Student: A tryptophan lies in a strand at this site, between a leucine and a serine. The target is a pyrrolo-quinoline quinone repeat domain-containing protein from Chloroflexota, and the binder is a nanobody, numbered sequentially along its chain.

Target: MSGSVYIGSEDFTLRAFDSATGTPLWSYLTGGQVLGGPTATSSAVYFGSNDNNVYALDASTGANLWTVDRQRKWDTFGPENKRDYCR

Starting nanobody: EVQLVESGGGLVQPGGSLRLSCAASGRTFSIKVMAWFRQAPGQEREFVAGILWRVGETLYADSVRGRFTNSRDNSKNTLYLQMNSLRAEDTAVYYCAAGSRGYVSRNSLPSDFDYWGQGTLVTVSS

Predicted starting complex, target first:
Amino acid sequence: MSGSVYIGSEDFTLRAFDSATGTPLWSYLTGGQVLGGPTATSSAVYFGSNDNNVYALDASTGANLWTVDRQRKWDTFGPENKRDYCR
Amino acid sequence: EVQLVESGGGLVQPGGSLRLSCAASGRTFSIKVMAWFRQAPGQEREFVAGILWRVGETLYADSVRGRFTNSRDNSKNTLYLQMNSLRAEDTAVYYCAAGSRGYVSRNSLPSDFDYWGQGTLVTVSS
């Protein structure tokens, strides 16, 4: 039953602790409060911050895997078709 | 643009104590994390202890937890490492490091840090 506990904080951090001992493993500082519960897999932790970003961090090291702005719209590969109502 | 200067190294007997200091100067507003690394002869630099500067949270390598204490003085932009119960395997050049990314892990790598001091030698020998 080895594992990690991930806690977001009003001090802008997401922190990881060893679930058996409570030993701090890593901390990641964002630009805003981290109030929601993170989602974790064996390899990654995903969470949102009040800095308007979603973060993915390596579960064991806390290193940033990616960061995306929540307001960014996903750009899809556009068809070659003209956009009729834009015309 | 950030300069780090370590001090406090020296010769000490096993079981003894030392306190290292690292003074930061220059564009220090960009620093979000500071840490100590050490390098024994023939070894890679290894993480010892780190602190998220804004919040004061510290993390330690397993080999030093319970013996070393990281602390900071915000008014002086200075990081301290109190080293107690020193052992021969603690002999190394100790480096201060600083980074602009707000991240610290007990497994932090030298590549996670942007600025480095020149080092201070700690020798633990009877």
């Amino acid at each position: 039953m080895s594992g990690s506990v991930y806690i977001g904080s009003e001090d802008f951090t997401l922190r990881a602790f060893d679930s058996a001992t409570g030993t701090p493993l890593w901390s990641y500082l964002t630009g805003g409060q981290v109030l929601g519960g993170p989602t974790a897999t064996s390899s990654a932790v995903y969470f949102g911050s009040n800095d308007n970003n979603v973060y993915a961090l390596d579960a064991s090291t806390g290193a940033n895997l990616w960061t995306v702005d929540r307001q960014r719209k996903w750009d899809t590969f556009g068809p070659e078709n003209k956009r009729d109502y834009c015309r | 643009e950030v300069q780090l200067v370590e001090s406090g190294g020296g010769l000490v007997q096993p079981g003894g104590s030392l306190r290292l200091s690292c003074a930061a100067s220059g564009r220090t507003f960009s620093i979000k994390v500071m840490a100590w690394f050490r390098q024994a002869p023939g070894q890679e630099r290894e993480f010892v202890a780190g602190i998220l500067w804004r919040v004061g949270e510290t993390l330690y390598a397993d080999s030093v937890r319970g013996r070393f204490t990281n602390s900071r003085d915000n008014s002086k932009n200075t990081l301290y490492l109190q080293m107690n119960s020193l052992r021969a395997e603690d002999t190394a050049v100790y480096y201060c490091a600083a980074g602009s990314r707000g991240y610290v892990s007990r497994n932090s790598l030298p590549s996670d840090f942007d600025y480095w001091g020149q080092g201070t030698l700690v020798t633990v020998s009877s």

Tutor: That is target Trp26, in the stretch from Leu25 to Leu29 that the nanobody meets with CDR2 and CDR3. All structures and outcomes here are predictions, with no measured affinity behind them. Each trial is compared with the current lead, initially the starting design.

Student: What does p.Leu52Thr do in CDR2?

Tutor: It underperforms in silico. Leucine rests against target Ser27, and the shorter, more polar threonine may fill that space poorly. The variant has no reliable pose to confirm this.

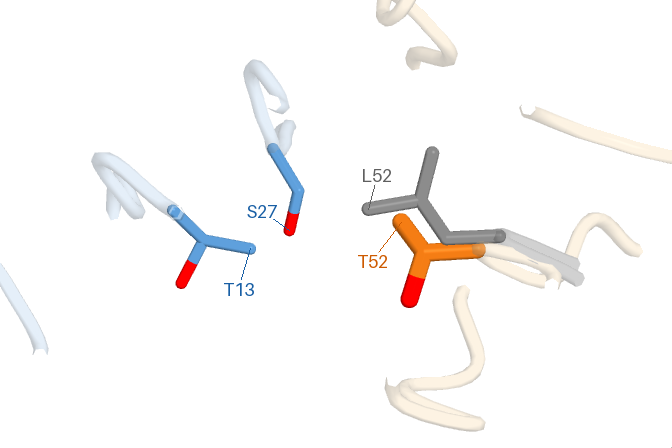
p.Leu52Thr near target Thr13 and Ser27, with the old side chain gray, the new one orange and target residues blue. The close-ups each come from a single predicted structure, whose polar contacts are dashed; the text counts only contacts that most of the models share.

Student: And p.Arg106Gly in CDR3?

Tutor: That is predicted to impair binding. Arginine lies against target Leu25, and their backbones share a hydrogen bond. Glycine removes the side chain and may loosen the loop, though its placement is too uncertain to tell.

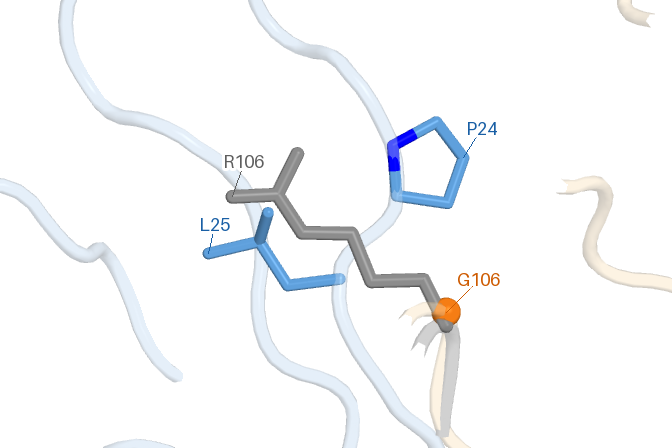
p.Arg106Gly beside target Pro24 and Leu25.

Student: How does p.Leu59Met fare in CDR2?

Tutor: It outperforms the start in silico and becomes the current lead. Both residues touch target Pro24, Leu25 and Trp26, so flexible methionine perhaps just fits this nonpolar patch more closely.

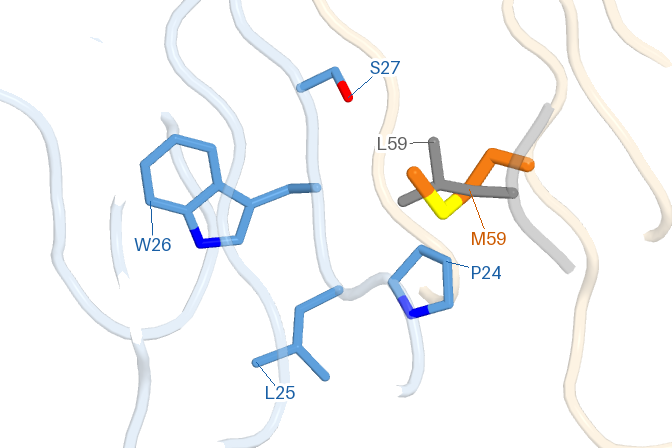
p.Leu59Met with target Pro24, Leu25, Trp26 and Ser27.

Student: What about p.Tyr103Asn with p.Ser105Trp, both in CDR3?

Tutor: The pair is far inferior by the score. Tyr103 covers target Tyr28 and the Thr61 to Ala63 loop, hydrogen bonding to Thr61's backbone. Ser105 touches target Trp26 and bonds to Leu25's backbone. Lost packing or a crowded tryptophan could be responsible, but no dependable pose emerges and the mutations cannot be separated.

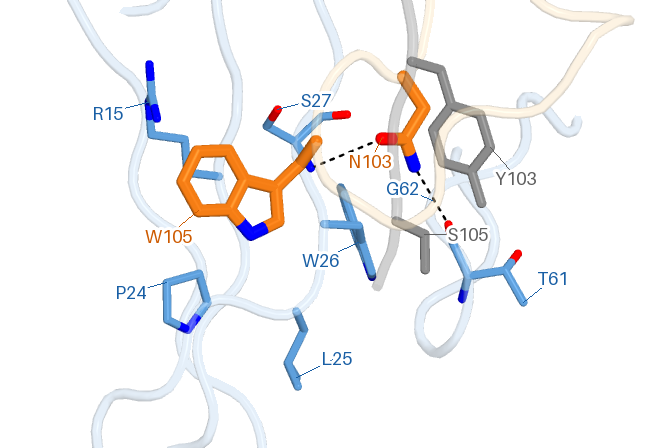
p.Tyr103Asn and p.Ser105Trp near target Leu25, Trp26, Thr61 and Gly62.

Student: Suppose p.Val55Thr in CDR2 comes with p.Tyr103Arg?

Tutor: Together they are expected to hurt badly. Valine's contact with target Asp11 and tyrosine's with Tyr28 and the loop are disturbed at once, by more polar replacements. The model cannot settle on a complex, and neither mutation can be singled out.

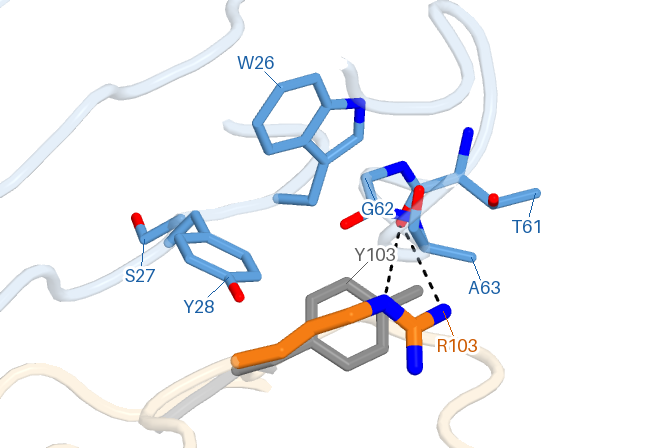
p.Tyr103Arg near target Tyr28, Thr61, Gly62 and Ala63.

Student: What happens with p.Ser105Asn?

Tutor: It is predicted to be harmful. Asparagine stays on target Trp26 but trades the hydrogen bond to Leu25's backbone for one to Thr61's. Binder Tyr103 loses its hold on Thr61, so the two may compete. Binder Leu52 gains contact with target Ser27 and Leu29, apparently without compensating.

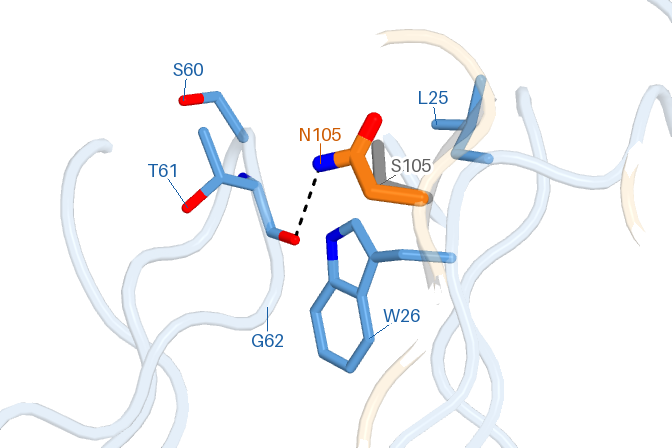
p.Ser105Asn among target Leu25, Trp26 and Thr61.

Student: And removing a hydroxyl, with p.Tyr103Phe?

Tutor: That is predicted to be harmless, with no gain to keep. The ring still meets target Tyr28, Thr61 and Gly62, while the hydrogen bond and Ala63 contact disappear, and binder framework Arg65 reaches target Thr23. The hydroxyl seems dispensable.

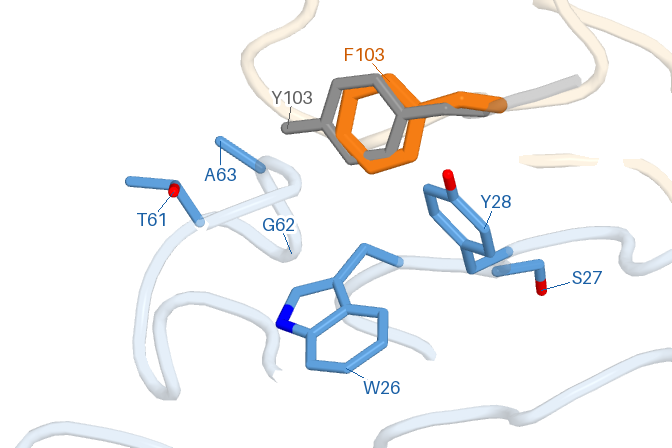
p.Tyr103Phe with target Tyr28, Thr61, Gly62 and Ala63.

Student: Where does p.Arg106Thr land?

Tutor: It is inferior by the score. Threonine preserves both the packing and the backbone bond with target Leu25, so the contacts don't explain the drop. Arginine's length or charge may matter.

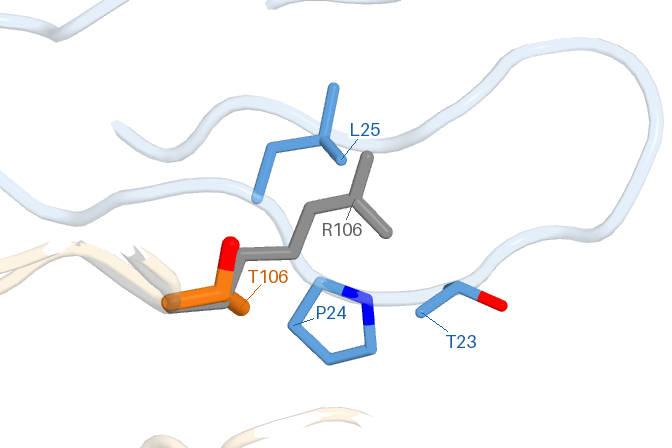
p.Arg106Thr beside target Thr23, Pro24 and Leu25.

Student: What does p.Gly102Arg do in CDR3?

Tutor: It is predicted to improve binding and joins the current lead. Glycine offers only a backbone bond to target Leu29. Arginine keeps it, adds another to that backbone and leans on Tyr28, which plausibly explains the gain. Elsewhere, binder Leu52 gains contact with target Ser27, while Tyr103 leaves target Thr61 and Ser105 leaves target Trp26.

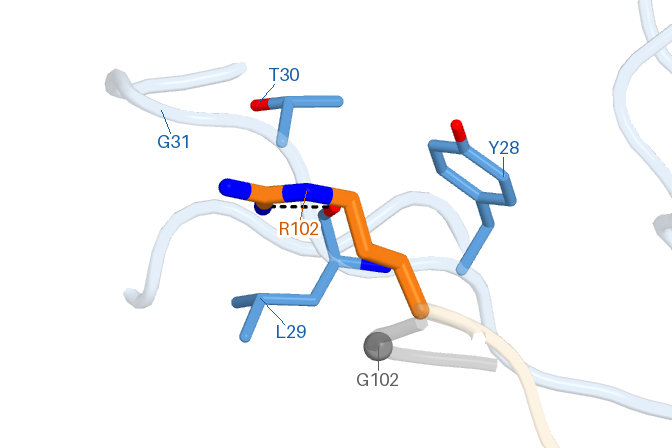
p.Gly102Arg near target Tyr28 and Leu29.

Student: How about p.Glu57Gln in CDR2?

Tutor: It ties in silico, so glutamate stays. The salt bridge to target Arg15 becomes a neutral hydrogen bond, while packing on Arg15 and the bond to Ser27 persist. Polar pairing may suffice without the charge.

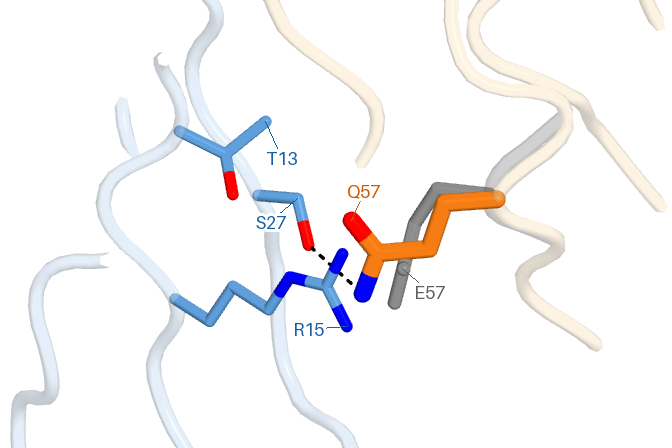
p.Glu57Gln with target Thr13, Arg15 and Ser27.

Student: And p.Val55Gln?

Tutor: This mutation is expected to hurt. Valine now sits against target Thr13, whereas glutamine reaches to Leu29, and binder Leu52 loses target Ser27. A long polar side chain may unsettle the local packing.

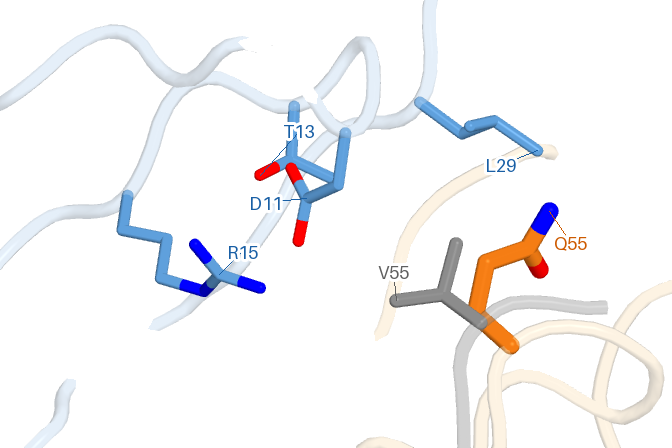
p.Val55Gln among target Asp11, Thr13 and Leu29.

Student: What follows from p.Arg102Leu?

Tutor: It is level by the score, and arginine remains. Leucine retains the packing on target Tyr28 and the backbone pairing with Leu29, but lacks the extra hydrogen bond. That suggests packing matters more here than charge or that bond.

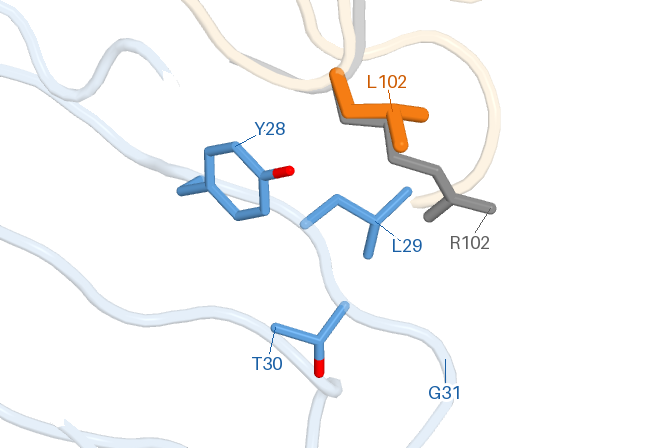
p.Arg102Leu near target Tyr28 and Leu29.

Student: What about p.Glu57Asp together with p.Arg102Asn?

Tutor: The pair is predicted to be helpful, and both enter the current lead. Aspartate maintains glutamate's contacts with target Arg15 and Ser27, adding packing on Ser27. Asparagine keeps the backbone pairing with target Leu29, drops the extra bond and packs on Leu29 instead of Tyr28. Shorter side chains may sit more snugly, but the credit cannot be divided.

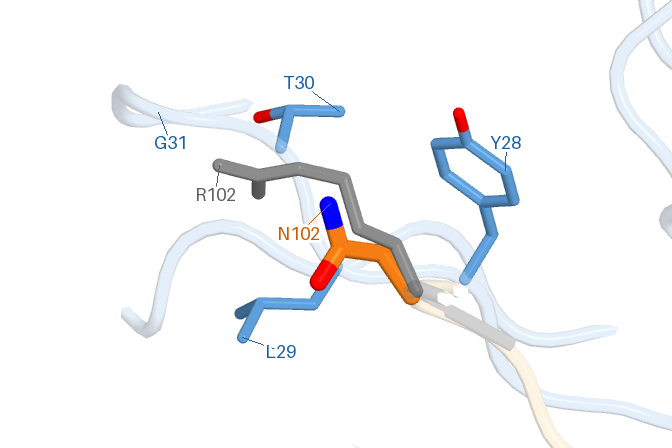
p.Arg102Asn near target Tyr28 and Leu29.

Student: How is p.Asn102Pro received?

Tutor: It is predicted to leave binding about unchanged, so asparagine stays. Proline touches target Tyr28 as well as Leu29, and the backbone bond survives. Since proline has no amide hydrogen, that bond presumably uses its carbonyl.

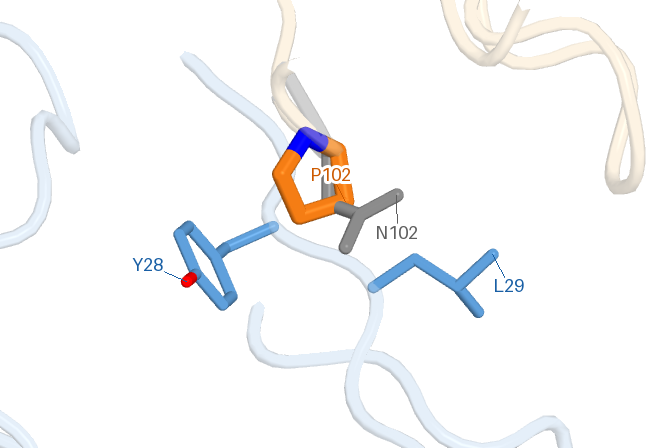
p.Asn102Pro beside target Tyr28 and Leu29.

Student: And p.Asp57Ile with p.Arg106Asp?

Tutor: They underperform in silico. Isoleucine touches target Thr13 and Arg15 but forms neither the salt bridge nor the bond to Ser27. Asp106 keeps arginine's contacts with target Leu25. Binder Val55 loses target Thr13, while Asn102 gains target Tyr28. The missing polar bonds are a plausible cause, but other replacements of Arg106 also fare worse.

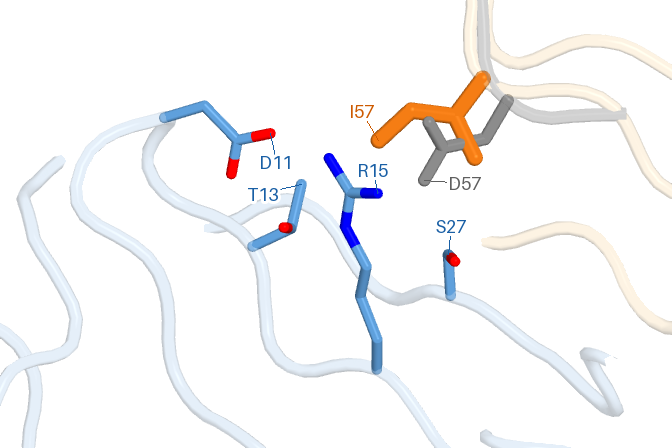
p.Asp57Ile with target Thr13, Arg15 and Ser27.

Student: What of p.Leu52Met with p.Tyr103Val?

Tutor: The combination is predicted to be harmless, and is not adopted. Methionine extends leucine's contact from target Ser27 to Tyr28 and Leu29. Valine holds target Tyr28 and Gly62 but misses Ala63. A gain may offset a loss, or both may be neutral.

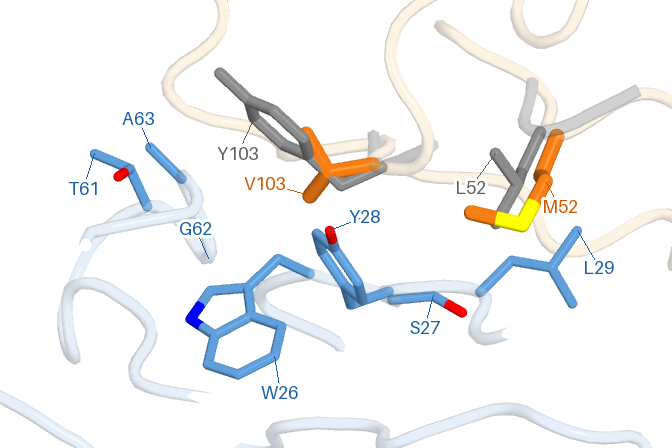
p.Tyr103Val and p.Leu52Met around target Ser27, Tyr28, Leu29 and Gly62.

Student: How does p.Tyr103Arg do alone?

Tutor: It matches the current lead in silico, and tyrosine stays. Arginine covers target Tyr28, Gly62 and Ala63 as tyrosine does, and adds a bond to Thr61's backbone. Its earlier large setback may therefore reflect p.Val55Thr or the different surrounding sequence.

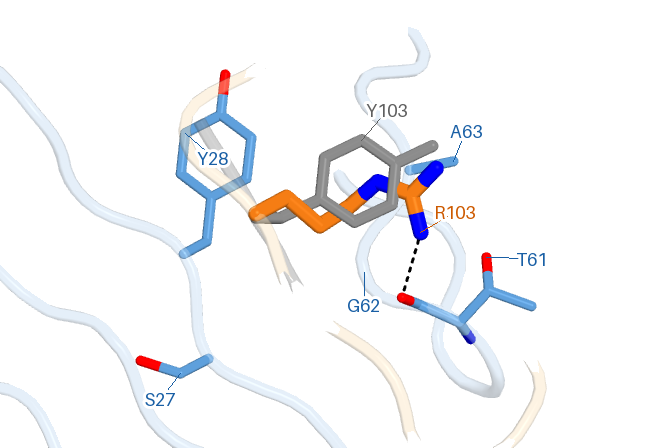
p.Tyr103Arg with target Tyr28, Thr61, Gly62 and Ala63.

Student: And p.Tyr103Trp?

Tutor: It is expected neither to help nor to hurt, and is left out. The larger ring meets the same target Tyr28, Gly62 and Ala63, so extra bulk apparently finds nothing new.

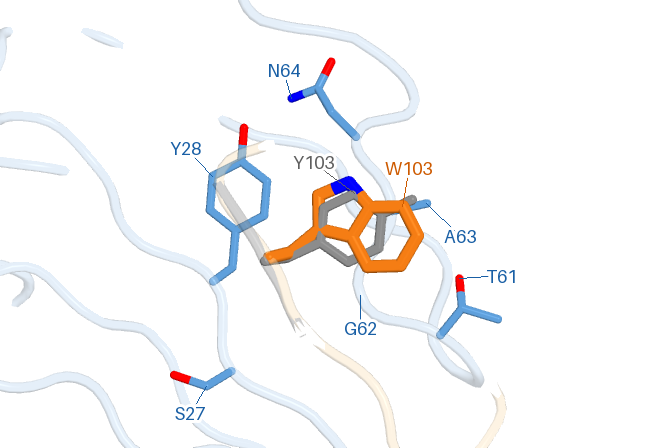
p.Tyr103Trp near target Tyr28, Gly62 and Ala63.

Student: What does p.Ser105Asn do in the current lead?

Tutor: Here it is superior by the score and is kept. Serine already touches target Thr61 and bonds to its backbone; asparagine does both and also reaches Trp26. Binder Asn102 gains target Tyr28, though Arg106 loses its backbone bond to target Leu25. Tyr103 now has no Thr61 contact to surrender, which may explain the reversal.

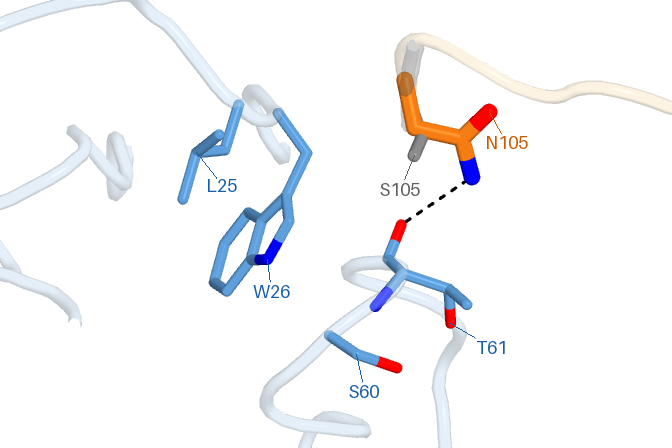
p.Ser105Asn with target Leu25, Trp26 and Thr61.

Student: Which design is best overall?

Tutor: This one, carrying p.Glu57Asp, p.Leu59Met, p.Gly102Asn and p.Ser105Asn. It far outperforms the start in silico, with a confidently modelled interface.

Final nanobody: EVQLVESGGGLVQPGGSLRLSCAASGRTFSIKVMAWFRQAPGQEREFVAGILWRVGDTMYADSVRGRFTNSRDNSKNTLYLQMNSLRAEDTAVYYCAAGSRNYVNRNSLPSDFDYWGQGTLVTVSS

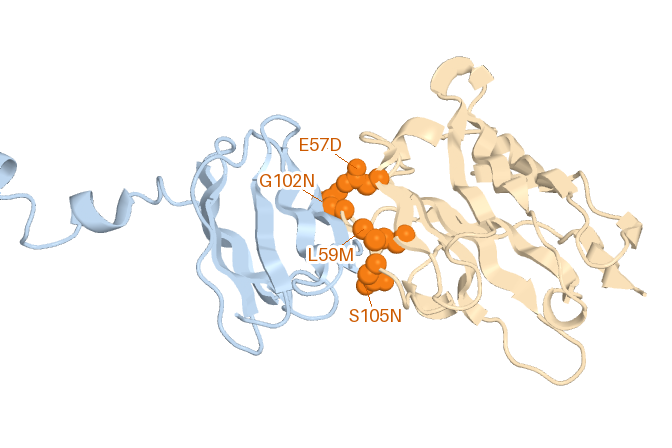
The final complex, with the target pale blue, the binder pale orange and side chains that differ from the start as orange spheres.

Student: So what does this target want from a binder?

Tutor: The predictions favor CDR3 running along the target strand, with the backbones of binder Asn102 and Val104 bonded to target Leu29 and Ser27. Position 102 prefers a side chain able to touch Tyr28 or Leu29 over glycine. Position 103 accepts various aromatics, or arginine in a suitable context, against Tyr28 and the nearby loop. Asparagine at 105 bridges target Trp26 and Thr61, though its benefit depends on the rest of the binder. Arginine is favored at 106, against target Leu25.

In CDR2, they favor methionine at 59 over the Pro24 to Trp26 patch, a polar partner for target Arg15 and Ser27 at 57, a sizeable nonpolar residue at 52 and valine at 55. They argue against threonine at 52, glutamine at 55, and glycine or threonine at 106. Isoleucine at 57, aspartate at 106, threonine at 55, asparagine at 103 and tryptophan at 105 also warrant caution, though each appears only within an unfavorable pair.